The starting design is an antibody Fv that sits against helices and adjoining loops of the KH-like domain of the GTPase Der from Clostridium kluyveri. All structures and outcomes here are computed, and none has been confirmed by experiment.

Target: KQIKTGILNDIIGKIVMMKEPPVVGNKRLKIYYVTQIGTKPPTFVFFVNDSKCIHFSYRRYIENQLRDSFDFTGTGIKLEFRERK

Starting design: VH: QVQLVQSGAEVKKPGASVKVSCKAFGYTFTDYLMHWVRQAPGQGLEWVGWILINVGITNYAQKFQGRVTMTRDTSISTAYMELSRLRSDDTAVYYCARGPVETGEMDIWGQGTMVTVSS VL: DIQMTQSPSSVSASVGDRVTIACRASESISNDLNWYQQRPGKAPQLLIYAASTLQSGVPSRFSGSGSGTDFTLTINSLQPEDFATYYCQQDDTSPYTFGGGTKLEIK

Folding the sequences together gives this model.
């Protein structure tokens, strides 16, 4: 199942508005955009300000929201976080 | 049979609110987006927003932000759109339309609900 | 917002004719373009999605082409039931804007 980048970014934007990323060190995670790079398993790349400021609980929050939004329940989902140059 | 059945026509005065319902039949309601699209008499189509039925996340066109609220009740497979502070240029047929959660096309449409706003 | 411009705004044609309707996006939308048919007094119906993919149940005389900013809907061998208004719609970026419509009148 391939999700269009526009829809994916709309939903991720709302997910972040519902619960902001926590501060890690002196930075708050900022997600610039997300795209799906795989379907077996569903694999999502998040382009961010700093890949080291993702809190484990927030990663899990994103993962759970994607499962519920796109019916990936019971499916392994891969999240990758990459710094935007 | 897959279909969407909307509530009946409404006549409202400026400043009032209207809530249109859209009941889904023949498919798994929670697997889809529900879009709302309006059409003023003799005019084209205008996207109002969508609600992601399973989780209740909404996305509204900026023009309606602050005046529109989309909700759903999954126990009765029904989506709702409420538009507040109505004005005469809100007069239109309002459609609900189902679409896949992964793309933005709208493959099943309700019959439309005429909302007339007049003094 | 991405503006969608349709042309012509109306067209008259005879049964059996080939009709082409154009839709232009104000910025690139790759192949994220859908076409709808709306018969008078009825709700729109999806004809084509992803620029060129026919929706199930749509007659093969309908076809779509294009990518980027320029898209076309073609109706080969026009039939009486094709009298309707046609709308393009982009689903690249919300708001999912529609073109202004093209009214097809059959002579």
């Amino acid at each position: 199942k391939q999700i269009k980048t526009g829809i994916l970014n709309d939903i991720i934007g709302k997910i972040v508005m519902m619960k902001e990323p926590p501060v890690v060190g002196n930075k708050r995670l900022k997600i610039y955009y997300v795209t799906q790079i795989g379907t077996k398993p569903p694999t999502f790349v998040f382009f961010v300000n700093d890949s080291k400021c993702i809190h484990f609980s927030y990663r899990r929050y994103i993962e759970n929201q994607l499962r519920d939004s796109f019916d990936f329940t019971g499916t392994g989902i891969k999240l990758e976080f990459r710094e935007r140059k | 049979q897959v279909q969407l059945v909307q509530s009946g026509a409404e006549v409202k005065k400026p400043g009032a609110s209207v809530k249109v319902s859209c009941k889904a039949f023949g498919y798994t309601f929670t697997d889809y987006l529900m879009h709302w699209v309006r059409q003023a008499p003799g005019q084209g189509l205008e996207w109002v927003g969508w609600i992601l039925i399973n989780v209740g996340i909404t996305n509204y066109a900026q023009k309606f932000q602050g005046r529109v609220t989309m909700t759903r009740d999954t126990s009765i497979s029904t989506a709702y759109m409420e538009l507040s502070r109505l004005r005469s240029d809100d007069t239109a047929v309002y459609y609900c339309a189902r679409g896949p959660v992964e793309t933005g096309e709208m493959d099943i449409w309700g019959q439309g609900t005429m909302v007339t706003v007049s003094s | 917002d991405i503006q969608m411009t349709q042309s012509p705004s109306s067209v008259s044609a005879s049964v059996g004719d080939r009709v082409t309707i154009a839709c232009r996006a104000s910025e690139s939308i790759s192949n994220d373009l859908n076409w709808y048919q709306q018969r008078p007094g009825k709700a729109p119906q999806l004809l084509i999605y992803a620029a060129s993919t026919l929706q199930s149940g749509v007659p093969s005389r309908f076809s779509g082409s294009g990518s980027g900013t320029d898209f076309t809907l073609t109706i080969n061998s026009l039939q009486p039931e094709d009298f309707a208004t046609y709308y393009c719609q982009q689903d690249d970026t919300s708001p999912y804007t529609f073109g202004g419509g093209t009214k097809l009148e059959i002579k």

Binder residues carry H: or L: for the heavy or light chain, and target residues have no prefix. Numbering runs sequentially along each chain and follows no antibody scheme.

CDR-H2 lies across the target's helices, where H:Trp50 and H:Leu52 meet Ile11, and H:Ile57 meets Lys14 and Met18. CDR-H3 runs beside the loop residues Ile3 and Lys4 and also reaches Phe70. The light chain adds salt bridges to Lys4 and a hydrogen bond to Asp10. Each variant is made from the best design so far, the incumbent, and compared with it.

H:E102M replaces a CDR-H3 glutamate that rests against Ile3 and is hydrogen-bonded to Lys4, backbone to backbone. If you make this swap, predicted binding drops sharply. No reliable pose emerges, so the methionine's contacts cannot be read. Since methionine could offer the same backbone bond, the loss may reflect a need for the carboxylate beside this lysine-bearing loop.

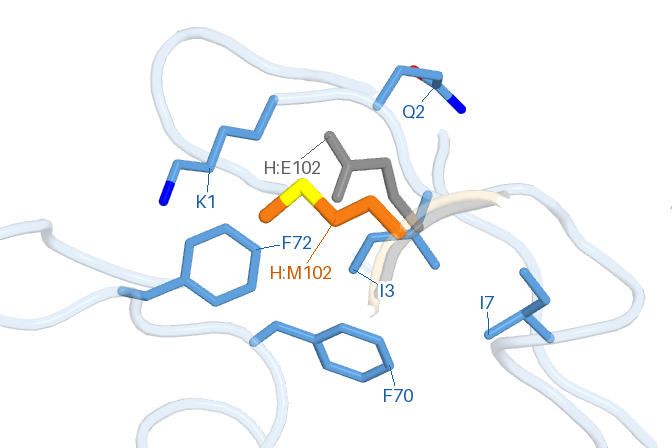
H:E102M is shown with the old side chain in gray, the new in orange, and target residues including Lys1, Ile3, Ile7 and Phe70 in blue. In every panel, a dashed line is a polar contact in that particular model; some don't hold up in repeat predictions, and the text doesn't count them.

H:G104S adds a side chain to a CDR-H3 glycine that only grazes Ile7. The swap leaves the Fv a stronger predicted binder, and this variant becomes the incumbent. The serine lies against Ile7 and hydrogen-bonds to Lys4. Nearby, H:Leu33 now meets Ile7, while H:Thr103 and L:Asp91 gain backbone hydrogen bonds with Lys4. A small polar group seems to fill spare room and settle its neighbors.

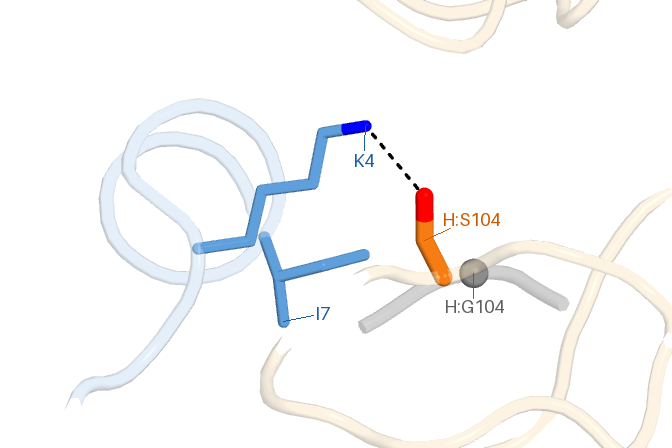
H:G104S is shown with target Lys4 and Ile7.

L:S94K changes the CDR-L3 serine that hydrogen-bonds to Asp10. Calculations indicate that it strongly disfavors complex formation. The lysine touches Asp10 without keeping the hydrogen bond, and its charge comes close to Lys14. Although a base opposite an acid looks attractive, repulsion from the next turn of the target helix probably outweighs any benefit.

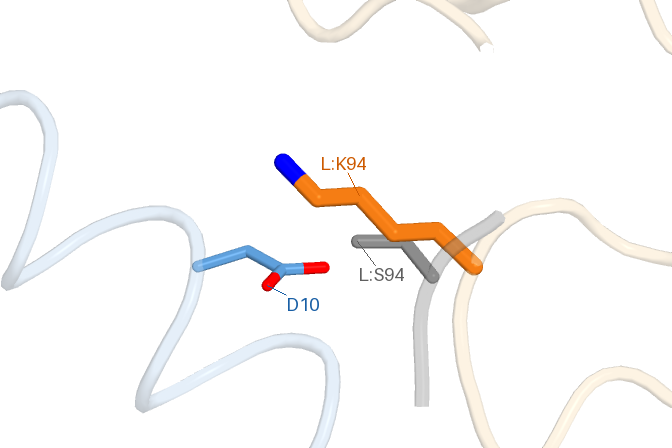
L:S94K is shown beside target Asp10.

L:D91Y replaces a CDR-L3 aspartate that holds Lys4 through a salt bridge and a backbone hydrogen bond. Modelled binding strength seems far lower than for the incumbent. The tyrosine keeps the backbone bond and lies against Lys4, but the salt bridge is gone, as is the bond from L:Ser94 to Asp10. Aromatic packing appears to be a poor substitute for charge pairing here.

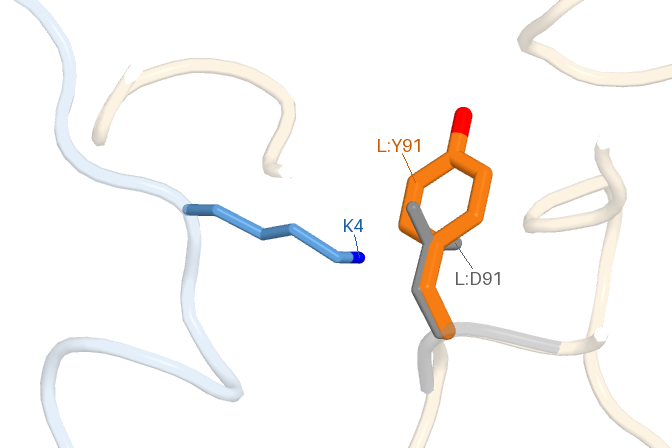
L:D91Y is shown beside target Lys4.

H:T103W puts an indole in place of a CDR-H3 threonine that makes a backbone hydrogen bond with Lys4. With it in place, computed binding is much weaker than for the incumbent. The tryptophan contacts Lys4, but the backbone bond disappears and L:Asp32 loses its packing and salt bridge with that lysine. The large ring probably crowds the site that the heavy and light chains form around Lys4.

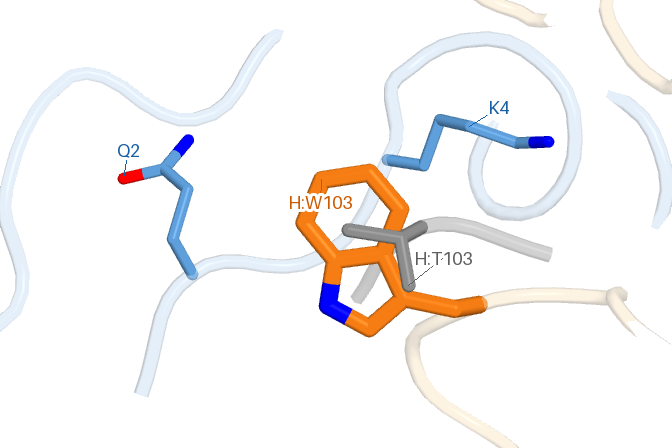
H:T103W is shown with target Gln2 and Lys4.

H:I57Y alters a CDR-H2 isoleucine that, in the incumbent, touches Ile11 and Lys14. If you make this swap, predicted binding stays about where it was, and the isoleucine is retained. The tyrosine preserves those contacts, reaches Met18 and hydrogen-bonds to Gln65. Meanwhile H:Asn59 loses its packing against Lys14, and L:Asp32 its packing against Lys4, so gains and losses may cancel.

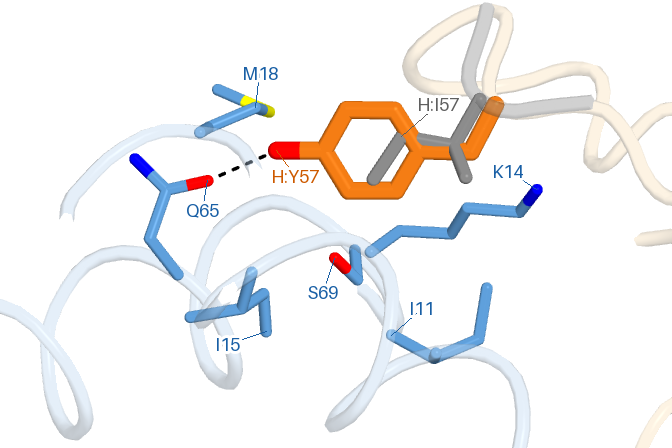
H:I57Y is shown among target residues including Ile11, Lys14, Met18 and Gln65.

H:N54E replaces the CDR-H2 asparagine that hydrogen-bonds to the backbone of Asp68. The swap is predicted to leave the Fv a weaker binder. The glutamate loses that bond and scarcely reaches Asp68. Its carboxylate cannot donate a hydrogen bond as an amide can, and its charge is probably unwelcome near Asp68 and Asp71.

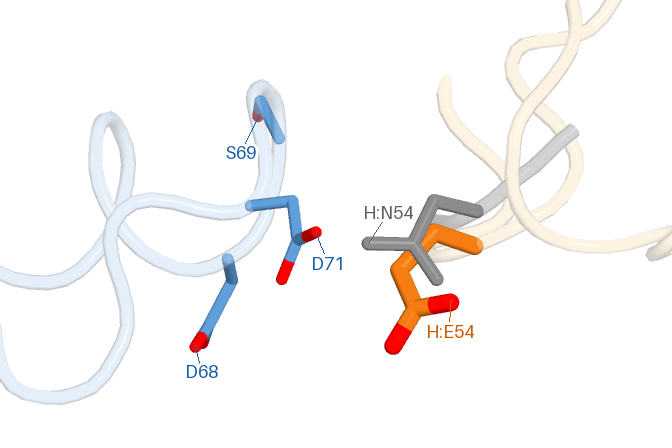
H:N54E is shown with target Asp68, Ser69 and Asp71.

H:N59R changes another CDR-H2 asparagine, which hydrogen-bonds to Asp10 and leans on Lys14. Calculations indicate that complex formation is heavily disfavored. The arginine does form a salt bridge with Asp10, but H:Trp50 parts from Ile11, H:Leu33 parts from Ile7, and L:Asp91 loses its backbone bond with Lys4. Accommodating the long side chain seems to cost more across the interface than the ion pair returns.

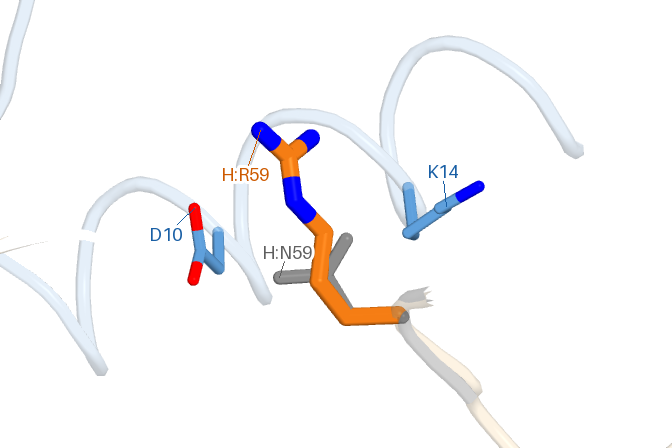
H:N59R is shown with target Asp10 and Lys14.

H:V55T exchanges a methyl for a hydroxyl on a CDR-H2 valine that touches Asp68 and Ser69. Predicted binding strength seems slightly higher than for the incumbent, and the swap is carried forward with H:G104S. The threonine keeps only the Asp68 contact, and H:Leu52 leaves Ile11. The contacts do not explain the gain, though a hydroxyl may suit this polar patch.

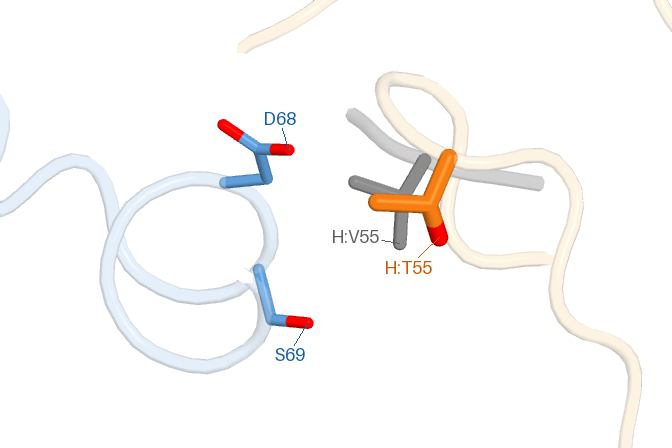
H:V55T is shown with target Asp68 and Ser69.

H:I57L moves the branch point of the CDR-H2 isoleucine, which now rests on Lys14 and Met18. With leucine in place, modelled binding is weaker than for the incumbent. The leucine meets the same partners, so its contacts give no clear cause. Shape may matter, although the tolerated tyrosine shows that branching next to the backbone is not essential.

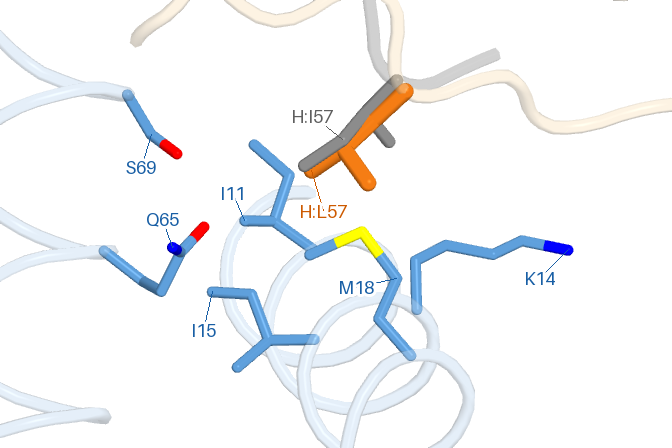
H:I57L is shown among target residues including Ile11, Lys14, Ile15 and Met18.

H:T103D introduces an acid where the CDR-H3 threonine now both touches Lys4 and makes a backbone hydrogen bond with it. If you make this swap, computed binding falls steeply. The aspartate stays against Lys4 but forms no salt bridge, and the backbone bonds to Lys4 vanish both here and at L:Asp91. Taken with the tryptophan variant, this suggests that threonine supports a loop geometry that neither replacement preserves.

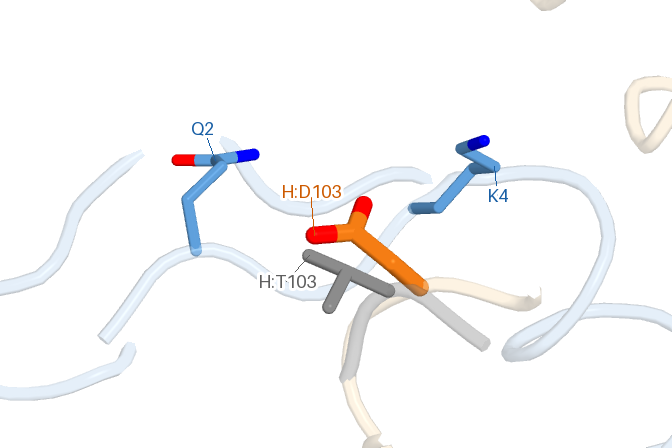
H:T103D is shown with target Gln2 and Lys4.

H:T58Q lengthens a CDR-H2 residue that has a backbone hydrogen bond with Lys14 in the incumbent. The swap leaves the Fv an about equally good predicted binder and is not kept. The glutamine only brushes Lys14, and the bond is no longer seen. Neither that bond nor the side chain appears to contribute much.

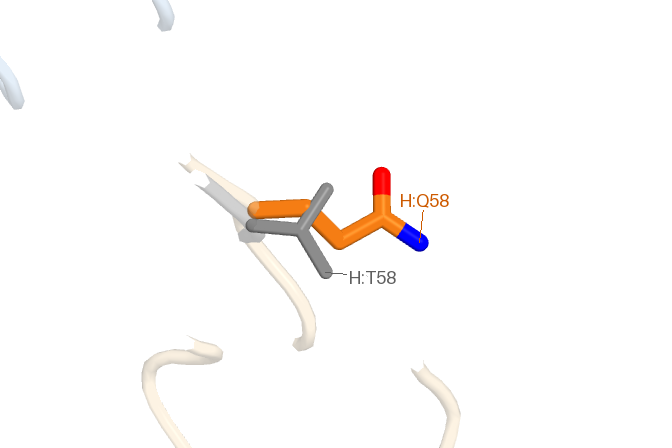
H:T58Q is shown with no target residue close enough to be drawn.

L:D92E extends a CDR-L3 aspartate in marginal contact with Lys4 and Gly6. Calculations indicate that it is roughly neutral toward complex formation, and the incumbent stands. The glutamate merely skims Gly6. A swap that conserves charge at the rim of the interface probably has little to disturb.

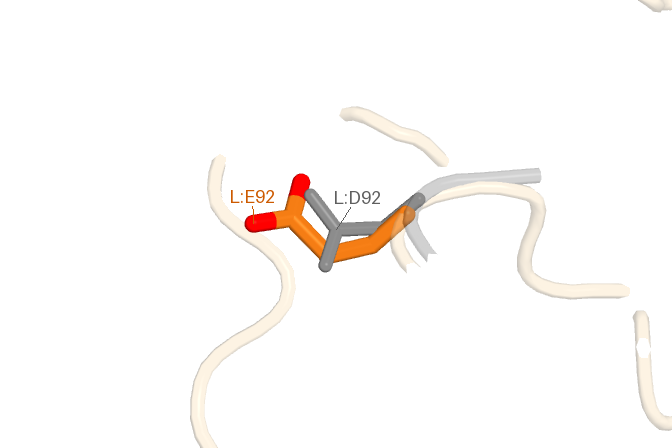
L:D92E is shown without target residues, as none lies near enough.

H:N54Y places a ring at the CDR-H2 asparagine that bonds to the Asp68 backbone. Expected binding strength seems lower than for the incumbent. The tyrosine lies against Asp68 but makes no hydrogen bond. Glutamate and tyrosine differ greatly, yet both give up this bond, which makes its loss the likely common cause.

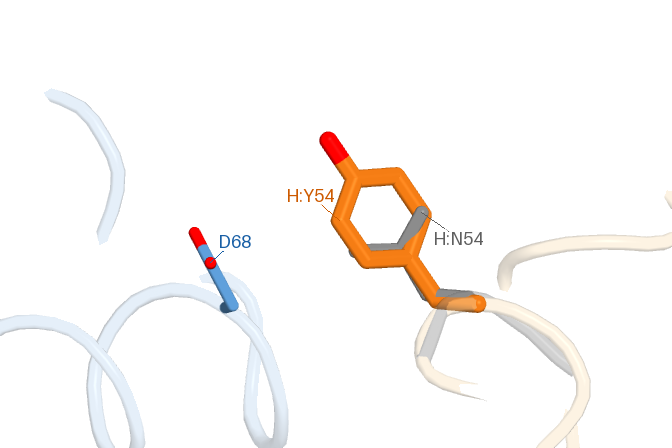
H:N54Y is shown beside target Asp68.

H:V101I adds a carbon to the CDR-H3 valine that sits against Phe70. With isoleucine in place, predicted binding is weaker than for the incumbent. The Phe70 contact persists, while Ile7 gains H:Ser104 and L:Tyr96 as neighbors and loses H:Leu33. These shifts offer no clear explanation, though the space beside Phe70 may fit valine more closely.

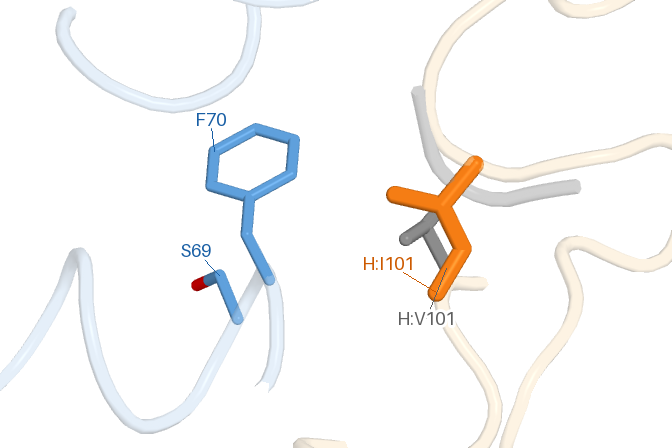
H:V101I is shown with target Ser69 and Phe70.

H:L33F replaces the CDR-H1 leucine that touches Ile7. If you make this swap, predicted binding goes up, and the variant becomes the incumbent. The phenylalanine also meets Ile7, and L:Asp91 loses its backbone bond with Lys4, so no new partner accounts for the gain. The leucine's contact comes and goes among the earlier variants, and a broad ring may cover Ile7 more fully.

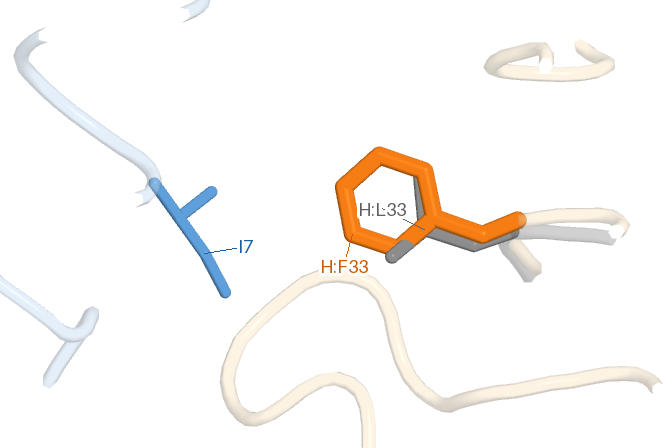
H:L33F is shown beside target Ile7.

The best design overall is H:L33F + H:V55T + H:G104S. It is predicted to bind far better than the starting design, and its interface is modelled with confidence.

Final design: VH: QVQLVQSGAEVKKPGASVKVSCKAFGYTFTDYFMHWVRQAPGQGLEWVGWILINTGITNYAQKFQGRVTMTRDTSISTAYMELSRLRSDDTAVYYCARGPVETSEMDIWGQGTMVTVSS VL: DIQMTQSPSSVSASVGDRVTIACRASESISNDLNWYQQRPGKAPQLLIYAASTLQSGVPSRFSGSGSGTDFTLTINSLQPEDFATYYCQQDDTSPYTFGGGTKLEIK

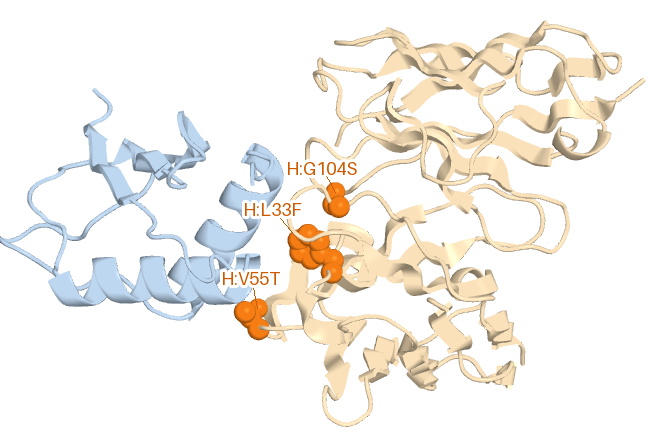
The final complex is shown with the target in pale blue, the binder in pale orange, and the side chains that differ from the start as orange spheres.

The predictions favor a binder that surrounds the target's Lys4 with closely fitted polar groups. L:Asp32 and L:Asp91 supply the countercharge, while H:Glu102 and H:Thr103 make backbone hydrogen bonds, and in the final design the glutamate also pairs with Lys1. Serine is preferred to glycine at H:104. Along the helices, the preference is for short, neutral hydrogen-bonding side chains, with H:Asn59 and L:Ser94 at Asp10 and H:Asn54 at the Asp68 backbone. Threonine has a slight edge over valine at H:55.

The favored nonpolar contacts are phenylalanine at H:33 against Ile7, valine at H:101 against Phe70, and isoleucine or tyrosine at H:57 against Lys14 and Met18. H:Trp50 covers Ile11, though no variant tests it. H:58 and L:92 each tolerate the swap tried there.

The predictions argue against removing the acids at H:102 and L:91, placing bulk or an acid at H:103, giving up the amide at H:54, or reaching for Asp10 with a long cationic side chain. Even leucine at H:57 and isoleucine at H:101 carry a cost. On this surface, predicted binding benefits from modest changes in fit that leave the existing salt bridges and side-chain hydrogen bonds intact.